The starting design is an antibody Fv that sits along a helix of the Bacillales sporulation protein Cse60. VL meets the beginning of the helix and the loop leading into it, while VH covers the far end and the loop that follows.

Target sequence: MIQVKEFVDADNSYAENKANEFLAGLREEQVVNICYGSVVKSSRDGAEHQRSSILVVYKTNEGQ

Starting design: VH: QVQLQQSGPRLVRPSQTLSLTCAISGDSVSRTGNAWSWIRQSPSRGLEWLGRTLYKDSWVNEYAVSVKSRITVNPDTSRNQFTLQLNSVTPEDTALYYCARIDILELPGAFDYWGQGTLVTVSS VL: QSALTQPASVSGSPGQSITISCTGTSSLDQEYDIVTWYQQHPDKAPKVLLYEDDKRYSGVSSRFSGSKSGNTASLTISGLQAEDQADYHCSSLAGPARYVFGGGTKLTVL

Co-folded model of the target and the binder:
Amino acid sequence: MIQVKEFVDADNSYAENKANEFLAGLREEQVVNICYGSVVKSSRDGAEHQRSSILVVYKTNEGQ
Amino acid sequence: QVQLQQSGPRLVRPSQTLSLTCAISGDSVSRTGNAWSWIRQSPSRGLEWLGRTLYKDSWVNEYAVSVKSRITVNPDTSRNQFTLQLNSVTPEDTALYYCARIDILELPGAFDYWGQGTLVTVSS
Amino acid sequence: QSALTQPASVSGSPGQSITISCTGTSSLDQEYDIVTWYQQHPDKAPKVLLYEDDKRYSGVSSRFSGSKSGNTASLTISGLQAEDQADYHCSSLAGPARYVFGGGTKLTVL
């Protein structure tokens, strides 16, 4: 069965780190695709920050 | 039920190698999705993760920066166990050593099964 | 020392609620998304109470709850009982294979 898992940047966590740990639990053949998105957000003082969203599309062991 | 059973010597002399074994029952050391770690605990440092081994297409090992130059974690699929080797020990390596498991997919970041602990003293 | 700061000790009376904090440093705040809480009785290995910040591990009483705001995670124990007297540890997954622990909190039930 194909599933998706989304990892999103937050003020105190990085999407990339979370996604890479999840991927350590999958065989390479289980990974169907990895999709990347980013936005530029302004802080209240006008500085710009990039925030990432990562979607892992994968095959589960169940439903194979 | 997953159970982790530790064995190994409890007294090690400075400059020698500390070696511990963790035998696994109720699970496989090579099951993809599980990571197998060594963690130590001392009054001065609290709990400290040392390293892990896992199998995802080949064996992957990761080690804490503080011990990376001295540590090896080895899986043994035929005996369903994994070992810790920590080289060149000093009295600062005196601690209660645990092996532990993470289910990376279902319980991310959580060591859900632990061995019984082995108090290792490094002393002349 | 520890990348996660916990109070060294807390105390409470039976039936009361207590909260234990776990705060990340500024350089690691952006990596503190998956917090785990453990209970450790003397001479025993730690046991998982909560994972992924606030999810209860199988068999853990609903008296244990968690929250996270900013760089601080909190464990709350309601209806405090004598058997809750133990050490409590937080940990964070700071990246792939990067597990960090708080210094631990000794809970005394008076």

Every structure and every effect on binding described here is computed by a structure prediction model, and none is measured. Residues are numbered sequentially along each chain, without an antibody numbering scheme.

In the middle of the site, target Glu21 forms a salt bridge with VH Arg52 and a hydrogen bond with VL Tyr99. VH Ile104 and Leu105, in CDR-H3, lie against the target between Glu21 and Leu26. CDR-L1 follows the target loop from Asn12 to Tyr14, and VL Asp33 pairs with target Lys18.

Q: VH Arg52, in CDR-H2, offers its positive charge to target Glu21. What happens with VH Arg52Trp?

A: Predicted binding is reduced, and the parent sequence stays. The model cannot place this mutant reliably, so there are no contacts to inspect. Tryptophan cannot form the salt bridge, and its broad, rigid ring may also be hard to accommodate.

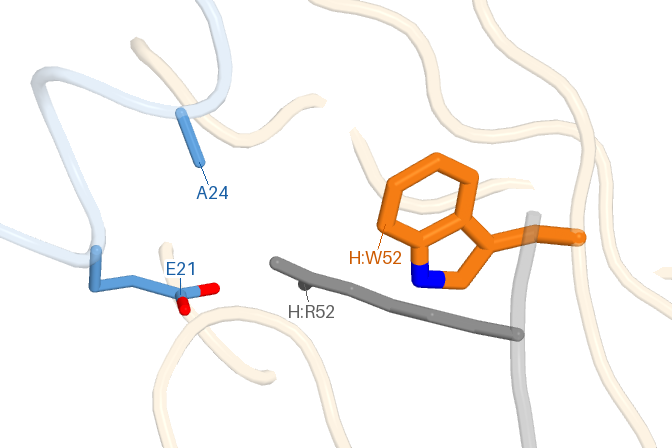
VH Arg52Trp is shown near target Glu21 and Ala24, with the old side chain gray, the new one orange and the target residues blue. Here and below, any dashes link polar atoms that lie close in one sampled model; the text counts only contacts that most of the models share.

Q: VH Ile104 rests on target Glu21, Ala24 and Gly25. Does the isomer swap VH Ile104Leu matter?

A: It is predicted to boost binding, and this mutant becomes the parent sequence. Leucine touches the same residues. Moving the branch point away from the backbone probably lets it fit the shallow surface over target Ala24 and Gly25 more comfortably.

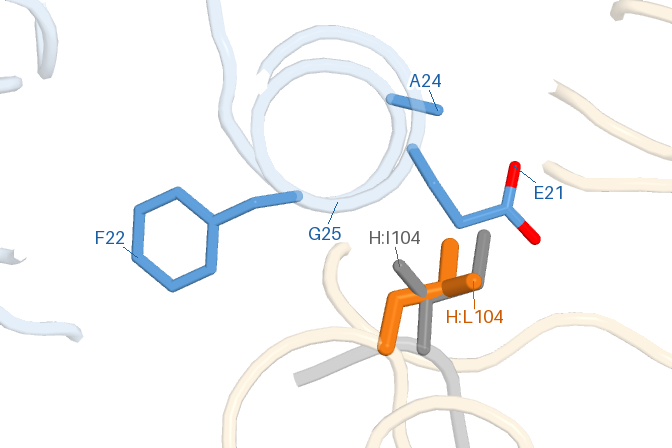
VH Ile104Leu is shown with target Glu21, Phe22, Ala24 and Gly25.

Q: VL Tyr32 leans on target Asn12, and their backbones share a hydrogen bond. How does VL Tyr32Arg fare?

A: The mutant is less likely to bind, by the model, and is set aside. With no dependable structure, the cause is uncertain, though a long, charged side chain might unsettle the pairing of the two loops.

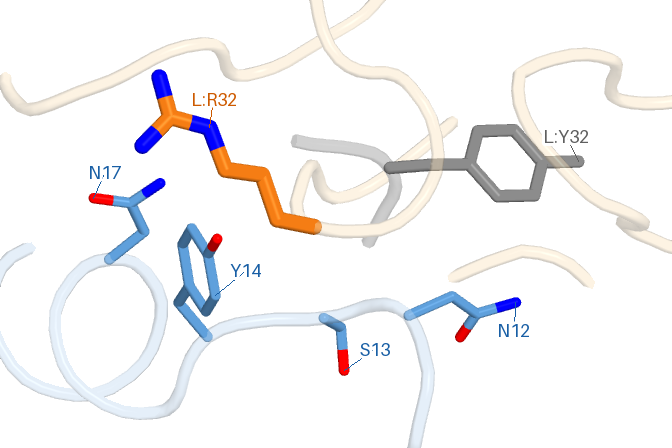
VL Tyr32Arg appears beside target Asn12, Ser13, Tyr14 and Asn17.

Q: VL Pro96, in CDR-L3, lies against target Asn17 and Asn20. What follows from VL Pro96Gly?

A: Predicted binding is essentially unchanged, and the parent sequence keeps proline. Glycine only grazes target Asn17, and the backbone of VL Ala97 loses its hydrogen bond to target Glu21. These contacts seem to contribute little.

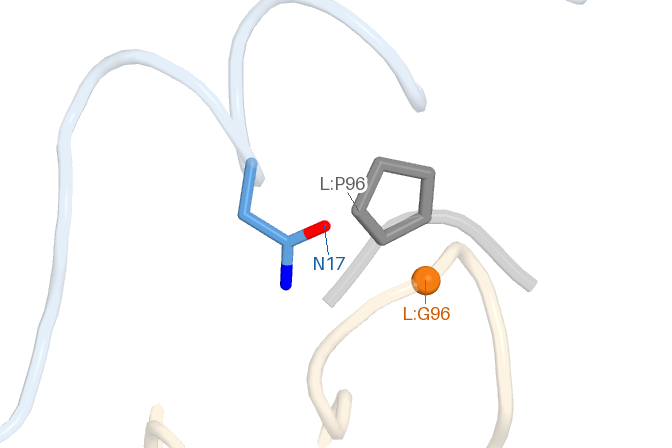
VL Pro96Gly is shown near target Asn17, with the old binder laid onto the new pose.

Q: VH Leu104 covers target Glu21, Ala24 and Gly25, whereas VL Asp29, in CDR-L1, has no consistent partner on the target. What about VH Leu104Tyr/VL Asp29Tyr?

A: The pair is predicted to diminish binding and is dropped. VH Tyr104 covers the same patch, and VL Tyr29 still finds no steady partner. VL Asp33 gains hydrogen bonds, but VH Arg52 loses its salt bridge. The larger ring at VH 104 may shift the Fv on the helix, although the two edits cannot be judged separately.

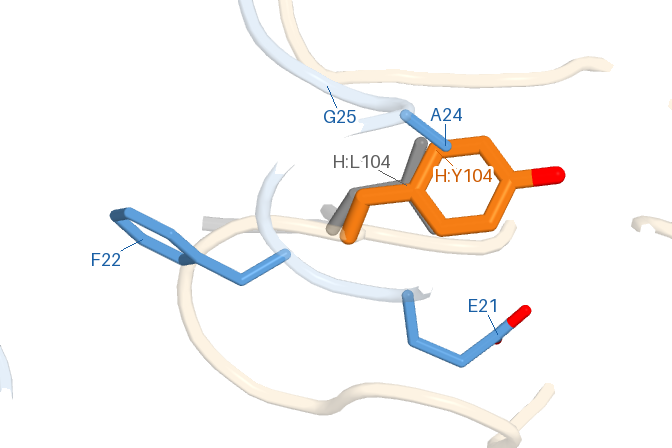
VH Leu104Tyr is drawn with target Glu21, Phe22, Ala24 and Gly25.

Q: VH Gly33, in CDR-H1, bonds backbone to backbone with target Gly25, and VL Pro96 touches target Asn17 and Asn20. What does VH Gly33Val/VL Pro96Ala do?

A: Predicted binding is sharply reduced, and neither edit is kept. No reliable pose emerges. Since VL 96 tolerates glycine, suspicion falls on the valine, which could obstruct the close approach of the backbones, but this mutant does not isolate it.

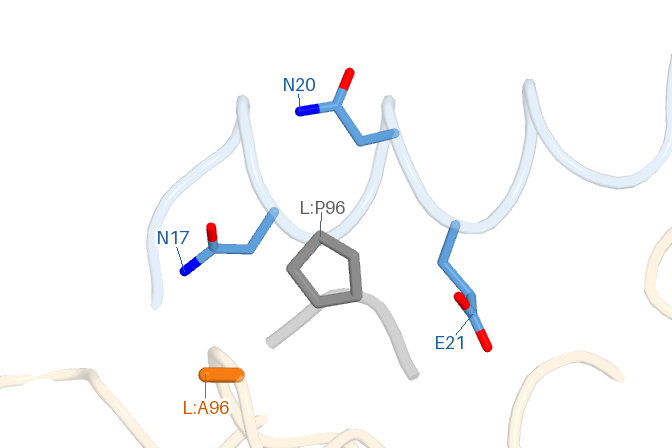
VL Pro96Ala is shown with target Asn17, Asn20 and Glu21, with the mutant laid onto the earlier design's pose.

Q: VL Glu31, in CDR-L1, sits against target Tyr14. What comes of reversing its charge with VL Glu31Arg?

A: By the model, this mutant is more likely to bind, and it becomes the parent sequence. Arginine reaches both Tyr14 and Asn17 of the target. VL Asp33 gains hydrogen bonds to target Asn17 and the Tyr14 backbone, and the VL Leu93 backbone also bonds to target Asn17, while VL Pro96 and Ala97 give up contacts. The benefit may come from a resettled loop or from removing the acid, as much as from arginine itself.

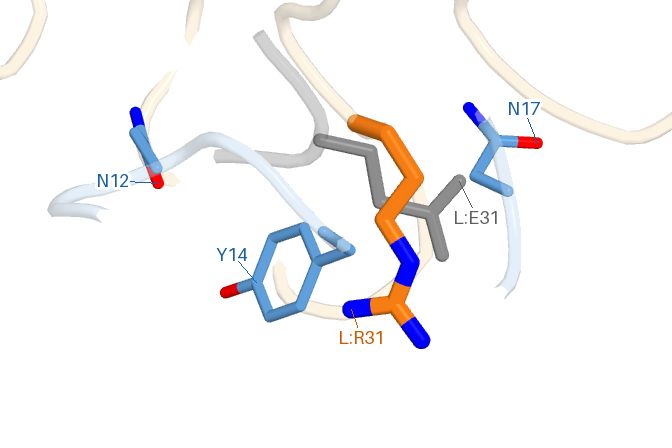
VL Glu31Arg appears with target Asn12, Tyr14 and Asn17.

Q: VH Arg52 still forms its salt bridge with target Glu21. How does VH Arg52His compare?

A: Predicted binding is about the same, so arginine stays. Histidine makes no lasting contact with the target, while VH Thr32 gains a hydrogen bond to target Arg27 and VL Ile34 meets target Asn17 and Glu21. The salt bridge thus looks replaceable, which suggests that tryptophan's trouble here is its bulk.

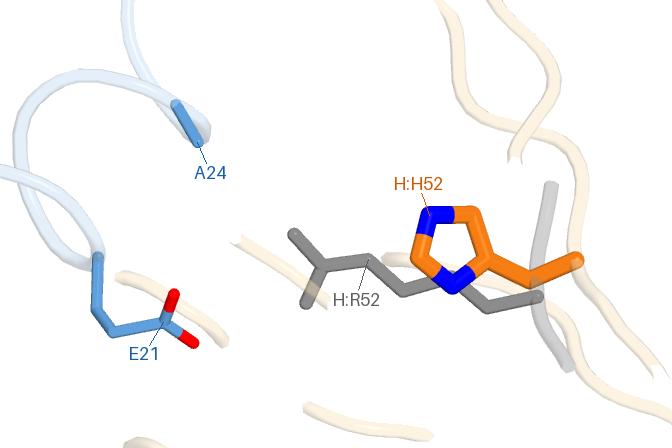
VH Arg52His is shown near target Glu21 and Ala24.

Q: VH Thr32 touches target Leu26 and Arg27, and its backbone bonds to target Asn61. Next door, VH Gly33 bonds to the backbone of target Gly25. What is the effect of VH Thr32Ser/Gly33Ser?

A: The model finds the mutant far less likely to bind, and the parent sequence stands. VH Ser32 retains only target Arg27, and VH Ser33 merely brushes target Gly25, without the hydrogen bond. Both mutants that replace this glycine fare badly, suggesting there is little room for a side chain, though each carries a second edit.

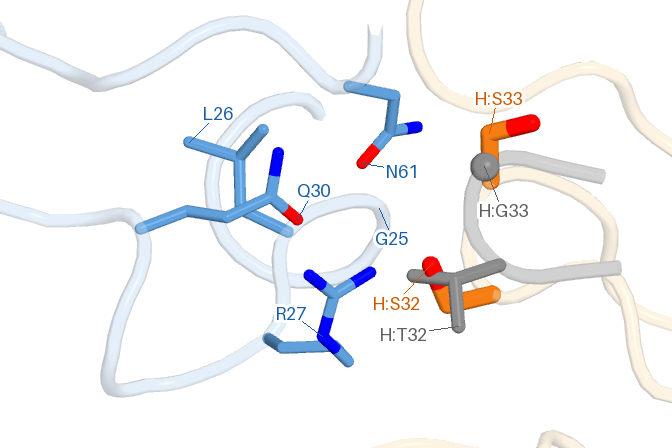
VH Thr32Ser/Gly33Ser is drawn with target Gly25, Leu26, Arg27, Gln30 and Asn61.

Q: VH Leu104 lies over target Glu21, Ala24 and Gly25, while VL Gly95, in CDR-L3, just reaches target Asn17. Where does VH Leu104His/VL Gly95Tyr lead?

A: It is predicted to diminish binding greatly and is discarded. Histidine keeps the packing and adds hydrogen bonds to target Glu21, while the tyrosine hardly engages target Asn17. VH Thr32, Arg52 and Lys56 all lose contacts. The new bonds perhaps fail to repay the cost of burying a polar ring, but losing the flexible glycine could also matter.

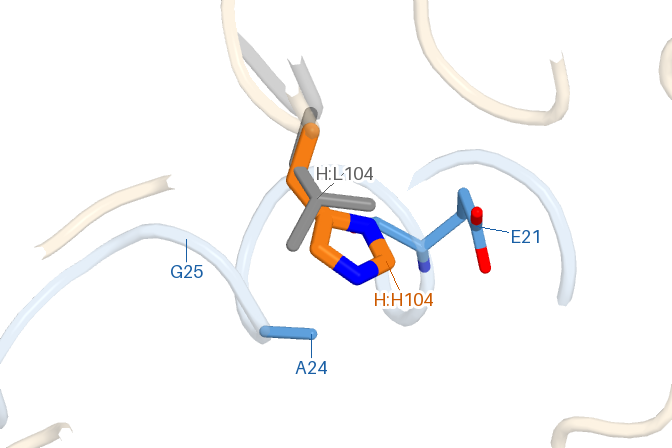
VH Leu104His appears beside target Glu21, Ala24 and Gly25.

Q: VH Leu105 nestles against target Phe22, Gly25 and Leu26. What happens with VH Leu105Tyr?

A: Predicted binding is greatly reduced, so leucine remains. Tyrosine meets the same residues and bonds to the backbone of target Gly25, but VH Thr32 loses target Leu26 and Asn61, and VH Lys56 loses target Ala24. The larger side chain probably displaces the neighbouring loops.

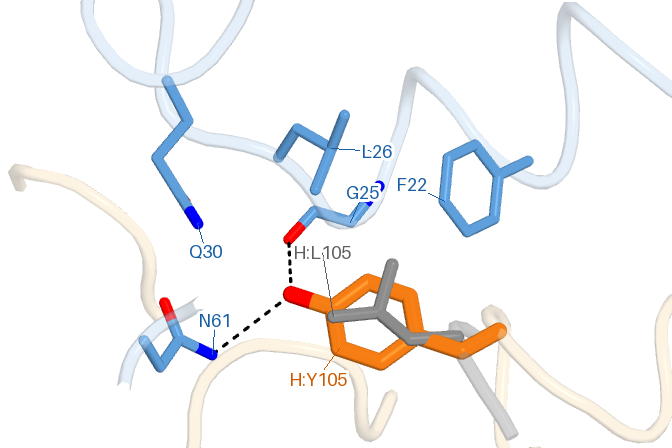
VH Leu105Tyr is shown with target Phe22, Gly25, Leu26, Gln30 and Asn61.

Q: VH Leu54, in CDR-H2, only skims target Ala24. What does VH Leu54Tyr bring?

A: This mutant is much less likely to bind, by the model, and is not carried forward. Tyrosine does settle onto target Ala24, yet VH Thr32 loses its bond to target Asn61, and VL Arg31 and Leu93 lose contacts with target Asn17. Extra bulk at this edge may tilt the whole Fv.

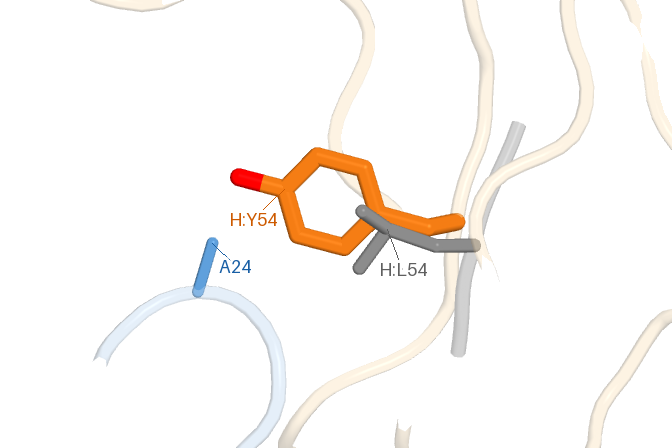
VH Leu54Tyr is drawn next to target Ala24.

Q: In CDR-L1, VL Arg31 touches target Tyr14 and Asn17, and VL Ile34 touches target Lys18. How does VL Arg31Gly/Ile34Trp fare?

A: Predicted binding is improved, and both edits enter the parent sequence. Glycine makes only glancing contact with target Asn12 and Tyr14, while tryptophan spreads across target Phe7, Lys18 and Glu21. VL Asp33 regains its salt bridge with target Lys18, and the hydrogen bonds to target Asn17 rearrange. The indole's reach to an aromatic residue on the target's strand is a plausible cause, although glycine may help the loop adjust.

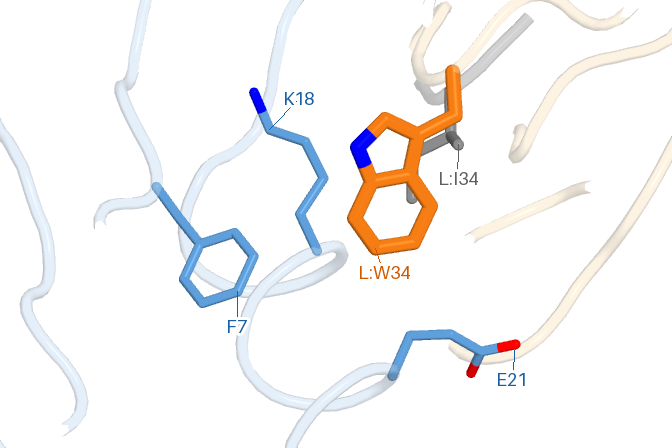
VL Ile34Trp is shown with target Phe7, Lys18 and Glu21.

Q: In this parent sequence, VH Leu105 still contacts target Phe22, Gly25 and Leu26. What does VH Leu105Tyr do here?

A: Again it is predicted to diminish binding, and leucine is kept. Tyrosine now touches target Phe22, Leu26, Tyr58 and Asn61 and bonds to the backbone of the last, while VH Gly33 loses its bond to target Gly25. In both backgrounds, the ring appears to gain contacts at the expense of CDR-H1.

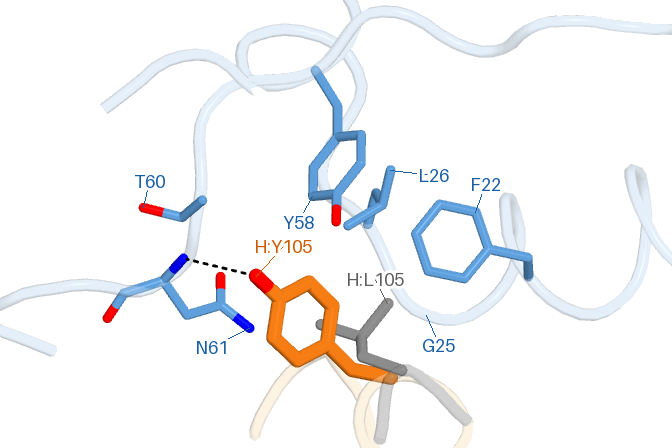
VH Leu105Tyr appears with target Phe22, Gly25, Leu26, Tyr58, Thr60 and Asn61.

Q: VL Tyr32 still rests on target Asn12 and pairs with its backbone. What about VL Tyr32Asn?

A: Predicted binding holds about level, and tyrosine stays. Asparagine gives up the packing but preserves the backbone hydrogen bond. The ring therefore seems dispensable, and arginine's poor showing more likely reflects its charge or length.

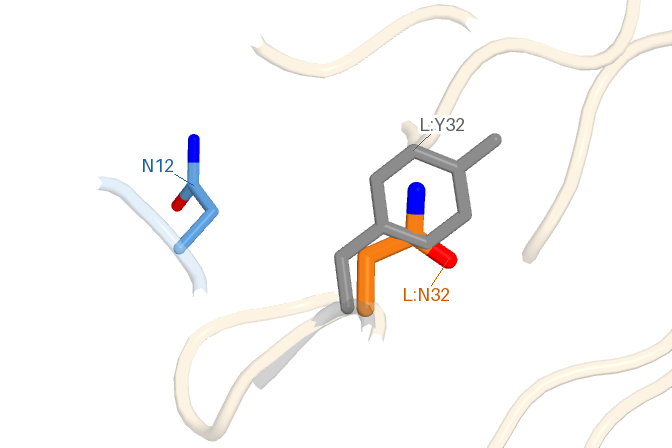
VL Tyr32Asn is shown beside target Asn12.

The best design of the series carries VH Ile104Leu and VL Glu31Gly/Ile34Trp relative to the start. Its predicted binding is greatly improved, and the model is confident of its interface.

Final design: VH: QVQLQQSGPRLVRPSQTLSLTCAISGDSVSRTGNAWSWIRQSPSRGLEWLGRTLYKDSWVNEYAVSVKSRITVNPDTSRNQFTLQLNSVTPEDTALYYCARIDLLELPGAFDYWGQGTLVTVSS VL: QSALTQPASVSGSPGQSITISCTGTSSLDQGYDWVTWYQQHPDKAPKVLLYEDDKRYSGVSSRFSGSKSGNTASLTISGLQAEDQADYHCSSLAGPARYVFGGGTKLTVL

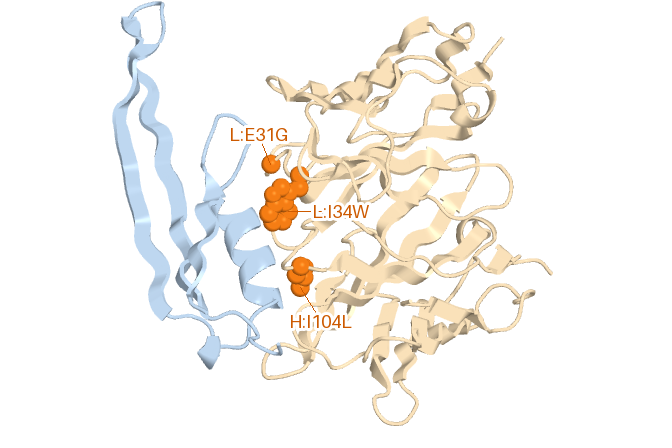
The whole final complex is shown with the target pale blue, the binder pale orange and the side chains that differ from the start as orange spheres.

Against this target, the predictions favor a binder that covers the helix with well-fitted hydrophobic side chains and holds both ends through backbone hydrogen bonds. At one end they favor leucines at VH 104 and 105, over target Glu21 to Leu26, with VH Thr32 and Gly33 preserved so that the backbone can reach target Gly25. At the other they favor VL Trp34, tested only together with VL Gly31, across target Phe7, Lys18 and Glu21. There VL Asp33 pairs with target Lys18, and the backbone of VL 32 bonds to target Asn12.

The model tolerates histidine at VH 52, asparagine at VL 32 and glycine at VL 96. It disfavors tryptophan at VH 52, tyrosine at VH 54 or 105 and arginine at VL 32, and paired edits also caution against rings at VH 104 or a side chain at VH 33. Several disfavored mutants add hydrogen bonds, so a new contact is best weighed against what it disturbs elsewhere.